The target is an RWD domain-containing protein from Entamoeba, and the sequence used here may be a single domain of it.

Target sequence: MSVKKPRFAVLLEDCENGQHGNLTFVSYFLQNEDDTSLSNWNGEFLFKDGSSLSFTVKCPEQYPAEVPEVTFKKVPRCTSKIQFNRNTISPVCQICKDWLNIDYNKRNLDALFTLIHDNLK

The binder is a nanobody of 120 residues, numbered sequentially along the chain rather than by an antibody scheme.

Starting design: QVQLQESGGGLVQPGGSLRLSCAASGSIFRIYLQGWYRQTPGNQRELVATILSGGAKVYADSLKGRFTISRENAENTVYLQMNSLKPEDTAIYYCKYFLRPRGQRFERYWGQGTQVTVSS

Computed backbone of the complex, before any changes:
């Protein structure tokens, strides 16, 4: 029997990681801190030229067994490892597969945004 | 310097109740979340309950409504009301704050722990 973190524990750590600011290239936080689901997030990638790229995240009921939905305000330039359905990252793209290959208890939003960031142009 | 002080633990019979308290002191700019964890020997700390600054309360599923988290903002204090206690609730209970001291970054702060023993 594997010991897997429950969904809410992962999301609470995501809340803390977002506020702590572990990643210098992205800022993210809950849309509403009274929403007990902890599922809906706002964020933006921060680029060296001072520009930014806004997105939202919807964490599914099965998070982190399923990849979050990340929807950009504008579709960014990216490598072929990221594919879009309209403005939303396709769950079947390579970065989503890479994220799902991360050990279950280490899957979080920091890891996802790192994979995305490494593939933005 | 931020310090957390837990209180309210002790020995109680099965079916009894306890109320844990945890007060934060020091120069605090903002509290983002407050919570309670518990730990038995040989195991990792597990989440019991958390309350976010916006009011969301999150509980471990195993508690089935027996525990209630609450807070008093004016006193920077978080509470855990534990009802219908069972021997399996025996653990060291830790309070946790995720807060920003004045002039510093957000960090995690833990209390020293308070023993809860439910003796059958």
């Amino acid at each position: 029997m594997s010991v897997k973190k429950p969904r809410f524990a992962v999301l609470l750590e995501d809340c803390e990681n977002g506020q702590h600011g572990n990643l210098t290239f992205v800022s993210y936080f809950l849309q509403n801190e009274d929403d007990t689901s902890l599922s809906n997030w706002n964020g933006e990638f921060l680029f060296k030229d001072g520009s930014s790229l806004s997105f939202t995240v919807k964490c599914p009921e099965q998070y982190p067994a399923e990849v979050p939905e990340v929807t950009f305000k504008k579709v960014p330039r990216c490598t072929s490892k990221i594919q879009f359905n309209r403005n939303t990252i396709s769950p079947v793209c390579q970065i989503c597969k890479d994220w799902l290959n991360i050990d279950y208890n280490k899957r979080n939003l920091d890891a996802l945004f790192t994979l995305i960031h490494d593939n933005l142009k | 310097q931020v310090q957390l002080q837990e209180s309210g633990g002790g020995l109680v019979q099965p079916g009894g109740s306890l109320r844990l308290s945890c007060a934060a002191s020091g120069s605090i700019f903002r509290i983002y979340l407050q919570g309670w964890y518990r730990q038995t020997p040989g195991n990792q700390r597990e989440l019991v309950a958390t309350i976010l600054s916006g009011g969301a309360k999150v509980y471990a599923d195993s508690l089935k409504g027996r525990f209630t988290i609450s807070r008093e903002n004016a006193e920077n204090t978080v509470y855990l009301q534990m009802n219908s206690l069972k021997p399996e609730d025996t653990a060291i209970y830790y309070c946790k704050y995720f807060l920003r001291p004045r002039g510093q970054r957000f960090e995690r702060y833990w209390g020293q722990g308070t023993q809860v023993t439910v003796s059958s």

The site combines a helical face of the target, running from Phe8 to His20, with a nearby acidic loop that includes Glu33, Asp34 and Thr36. Everything said here about structures and binding comes from computation, not measurement. Each variant carries one mutation and is compared with the reference, the best design so far, which at first is the starting design.

Phe106→Ala, in the binder's CDR3, is predicted to be strongly deleterious. The phenylalanine ring rests against the target's Gln19, whereas alanine makes a backbone hydrogen bond to His20. The binder's Tyr32 also loses contact with the target's Cys15 and Glu33, so the ring may help support the surrounding interface.

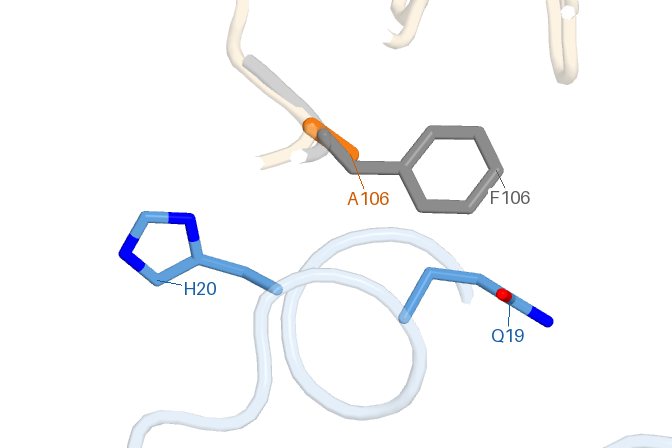
Phe106→Ala near the target's Gln19 and His20, with the old side chain in gray, the new one in orange and target residues in blue. Each close-up shows one of several predicted models, with close polar atoms joined by dashes; the description keeps to bonds found in a majority of the models.

Next door, Arg105→Tyr has a large negative predicted effect. Arginine lies against the target's His20 and hydrogen-bonds to both its side chain and its backbone. A stiff aromatic ring probably cannot reproduce that reach, but the variant has no reliable modelled pose to confirm this.

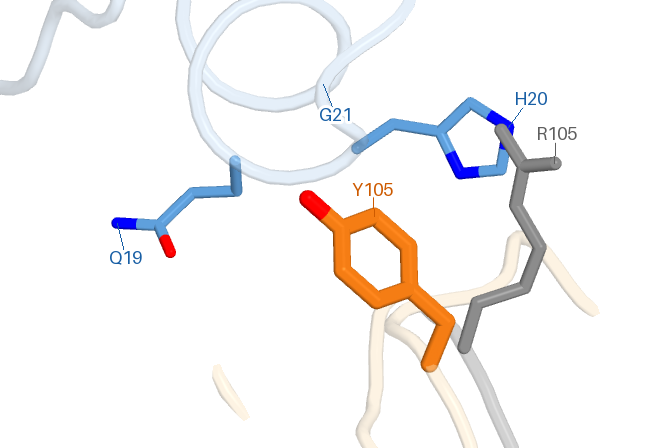
Arg105→Tyr with the target's Gln19, His20 and Gly21.

In CDR2, Ala56→Pro is predicted to impair binding severely. Alanine forms a backbone-to-backbone hydrogen bond with the target's Glu33 and nestles against Asp34 and Thr36. Proline lacks an amide hydrogen and restricts the backbone, either of which could disrupt this pairing, though the resulting pose is too uncertain to tell.

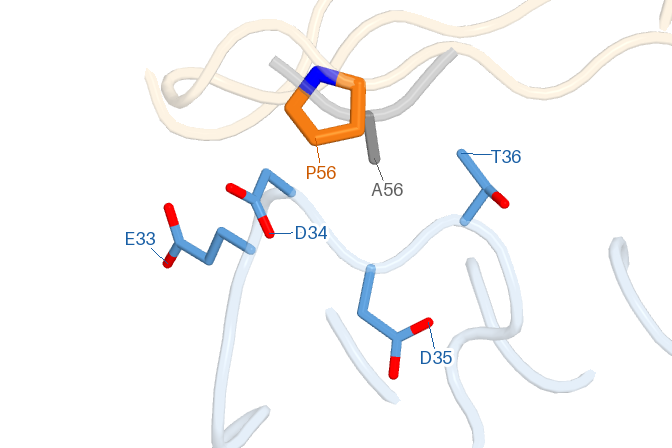
Ala56→Pro, laid onto the reference's pose, with target residues Glu33, Asp34, Asp35 and Thr36.

Tyr32→Phe, in CDR1, is predicted to be deleterious. Without its hydroxyl, the ring still touches the target's Cys15, Gln19 and Glu33. The losses appear in the binder's CDR3, where Phe106 leaves the target's Gln19 and Glu107 gives up its hydrogen bond to His20.

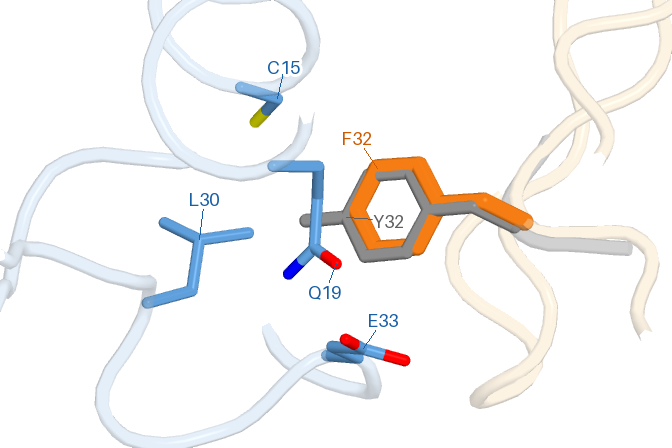
Tyr32→Phe among the target's Cys15, Gln19, Leu30 and Glu33.

The predicted effect of Tyr59→Met, in CDR2, is neutral. Both side chains only graze the target's Phe8, so there is probably little at stake here. The binder's Leu47 gains a contact with the target's Ala9, but the reference stays as it is.

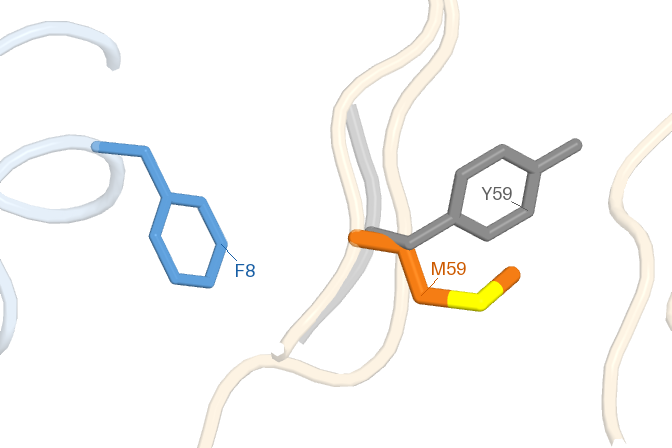
Tyr59→Met beside the target's Phe8.

Glu107→Asp shortens a CDR3 side chain by one carbon and is predicted to be highly deleterious. Glutamate hydrogen-bonds to the target's His20, while aspartate merely brushes Gln19 and His20. CDR2 loosens too: Gly54 and Ala56 lose their backbone hydrogen bonds to the target's Glu33, and Val58 parts from Leu38. The charge is unchanged, which suggests that reach matters.

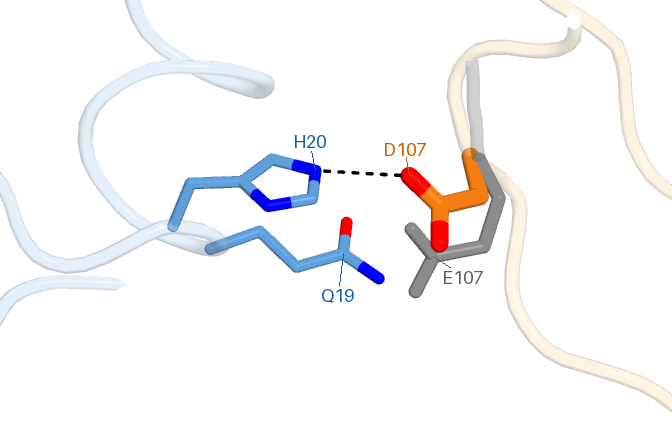
Glu107→Asp, with the old binder laid onto the new pose, near the target's Gln19 and His20.

For Gly55→Tyr, in CDR2, the predicted effect is strongly negative. Glycine hardly meets the target's Glu33, but it sits between two binder residues that hydrogen-bond to it. The turn may need glycine's flexibility or lack room for a ring; no dependable pose emerges to settle the question.

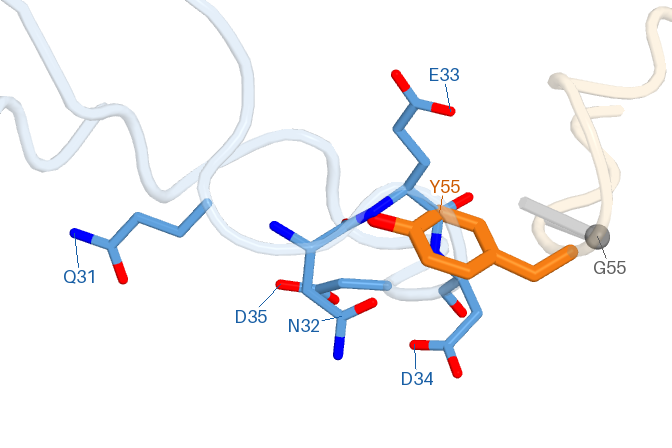
Gly55→Tyr, laid onto the reference's pose, with target residues Gln31, Asn32, Glu33, Asp34 and Asp35.

Back in CDR3, Arg105→Leu is predicted to impair binding greatly. Leucine's side chain cannot make arginine's hydrogen bonds to the target's His20, and it finds no lasting contact of its own. The binder's Ala56 also loses its backbone bond to the target's Glu33. Together with the tyrosine result, this suggests that the position prefers a long, flexible, polar side chain.

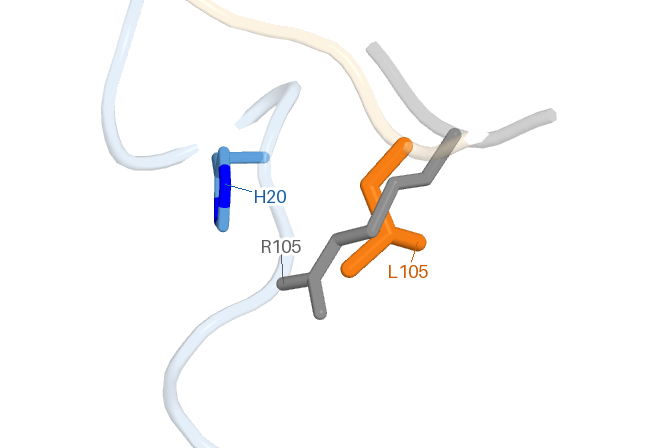
Arg105→Leu beside the target's His20.

Thr50→Gly, in CDR2, is predicted to be beneficial. Threonine presses against the target's Leu12, which glycine scarcely reaches, but other binder residues close in: Leu33 shifts from the target's Glu16 to Leu12, Leu47 meets Ala9, and Ala60 meets Phe8. Removing the side chain seems to let these hydrophobic surfaces settle together, even though the binder's Phe106 loses the target's Gln19. This variant becomes the reference, and Gly50 is carried forward.

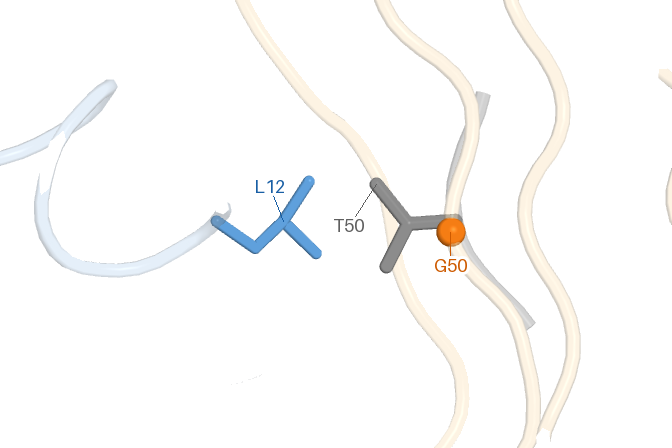
Thr50→Gly beside the target's Leu12.

Leu33→Glu, in the binder's CDR1, has a large negative predicted effect. In the new reference, this leucine lies against the target's Leu12. Glutamate would put a charge on that hydrophobic patch, close to the target's own acidic Glu16. This is a plausible cause, although the variant cannot be placed on the target with confidence.

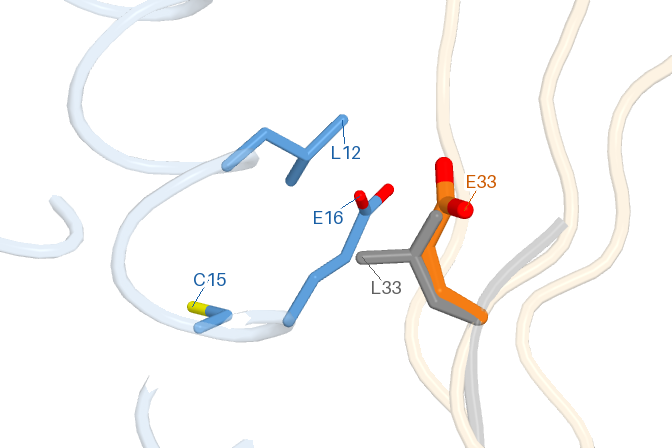
Leu33→Glu, laid onto the reference's pose, with the target's Leu12, Cys15 and Glu16.

Ala56→Leu, in CDR2, is predicted to be strongly deleterious. Leucine touches the target's Thr36 and Leu38 but gives up alanine's contact with Asp34 and its backbone bond to Glu33. The binder's Gly54 likewise loses the target's Glu33, and Val58 loses Leu38. The extra bulk appears to push the two backbones apart; taken with the proline result, it points to a small residue with an ordinary backbone.

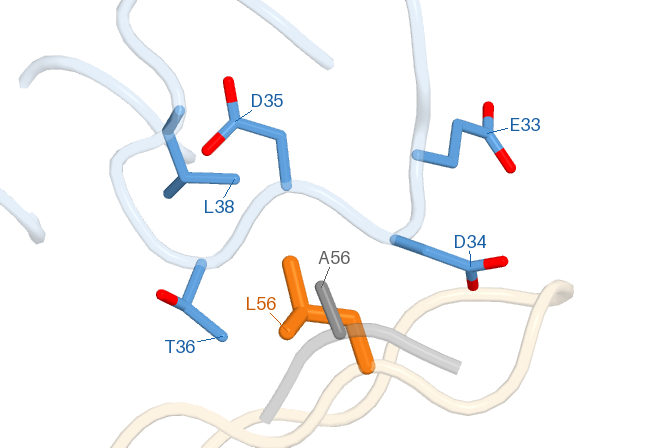
Ala56→Leu with the target's Glu33, Asp34, Asp35, Thr36 and Leu38.

Tyr32→Phe, now made alongside Gly50, is again predicted to impair binding. The CDR1 ring keeps its contacts with the target's Cys15, Gln19 and Glu33, and this time nothing is lost elsewhere. The hydroxyl seems to matter in both backgrounds, but the contacts do not show why.

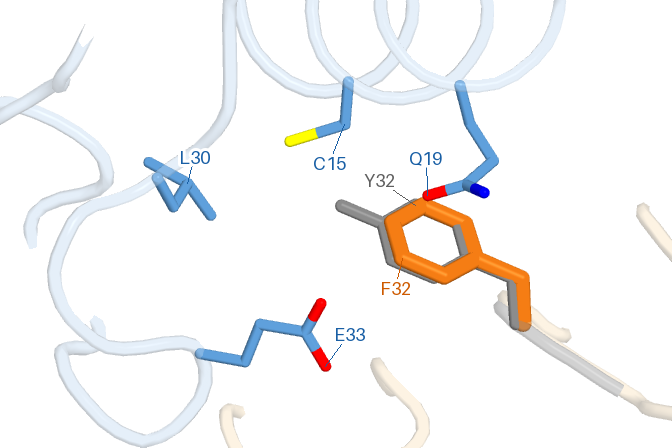
Tyr32→Phe in the Gly50 background, with the target's Cys15, Gln19, Leu30 and Glu33.

With Val58→Thr, in CDR2, the predicted effect is negative. Valine sits among the target's Phe8, Leu12 and Leu38, and threonine keeps Phe8 and Leu12 but loses Leu38. The two side chains are similar in shape, so the likely problem is a hydroxyl in place of a methyl group in hydrophobic surroundings.

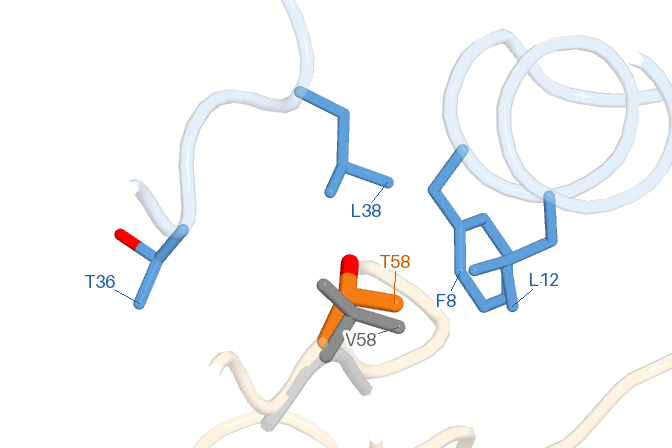
Val58→Thr among the target's Phe8, Leu12, Thr36 and Leu38.

Leu33→Ile, in CDR1, is predicted to improve binding. Isoleucine retains the contact with the target's Leu12 and adds Cys15. The binder's Leu52 now meets the target's Glu33 and Leu38, and Phe106 returns to Gln19, although Val58 loses Leu12. Unlike glutamate, isoleucine keeps the position hydrophobic, and its branching closer to the backbone seems to fit the helix better. This variant becomes the reference.

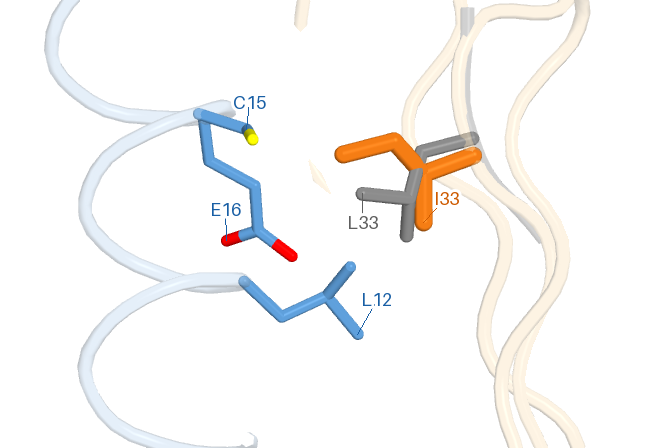
Leu33→Ile against the target's Leu12, Cys15 and Glu16.

Arg30→Lys, also in CDR1, is predicted to be neutral. Arginine forms a salt bridge with the target's Glu33, while lysine makes no persistent contact with the target. That bridge apparently contributes little, and the reference keeps its arginine.

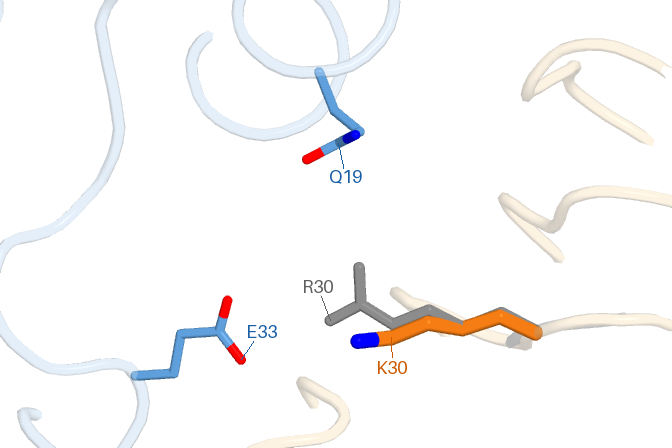
Arg30→Lys near the target's Gln19 and Glu33.

The best design overall combines Thr50→Gly and Leu33→Ile. It is predicted to be a large improvement on the starting design, and its interface is modelled with confidence.

Final design: QVQLQESGGGLVQPGGSLRLSCAASGSIFRIYIQGWYRQTPGNQRELVAGILSGGAKVYADSLKGRFTISRENAENTVYLQMNSLKPEDTAIYYCKYFLRPRGQRFERYWGQGTQVTVSS

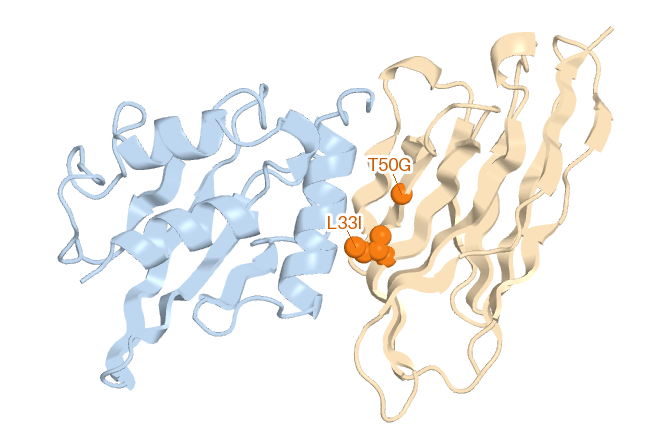
The final complex, with the target in pale blue, the binder in pale orange and the side chains that differ from the start as orange spheres.

Against this target, the predictions favor a close hydrophobic fit over Phe8, Ala9, Leu12, Cys15 and Leu38. The binder provides it with Ile33, Leu47, Leu52, Val58 and Ala60, with Gly50 apparently making room. Charge at position 33 and a hydroxyl at 58 are disfavored.

At the target's acidic loop, the predictions favor a compact CDR2 in which Ser53, Gly54 and Ala56 hydrogen-bond to the target's Glu33. Avoid a large ring at binder position 55, and proline or extra bulk at 56.

Around the target's Gln19 and His20, they favor aromatic binder residues, Tyr32 with its hydroxyl and Phe106, and the full length of Glu107. Arg105 fares far better than either replacement, although it has no clear target contact in the final model. The binder's Lys96 and Arg108 form salt bridges with the target's Glu16, and Phe98 lies along the same helix, but none of these was varied. Binder positions 30 and 59 look more forgiving, each accepting the one substitution tried with little predicted change.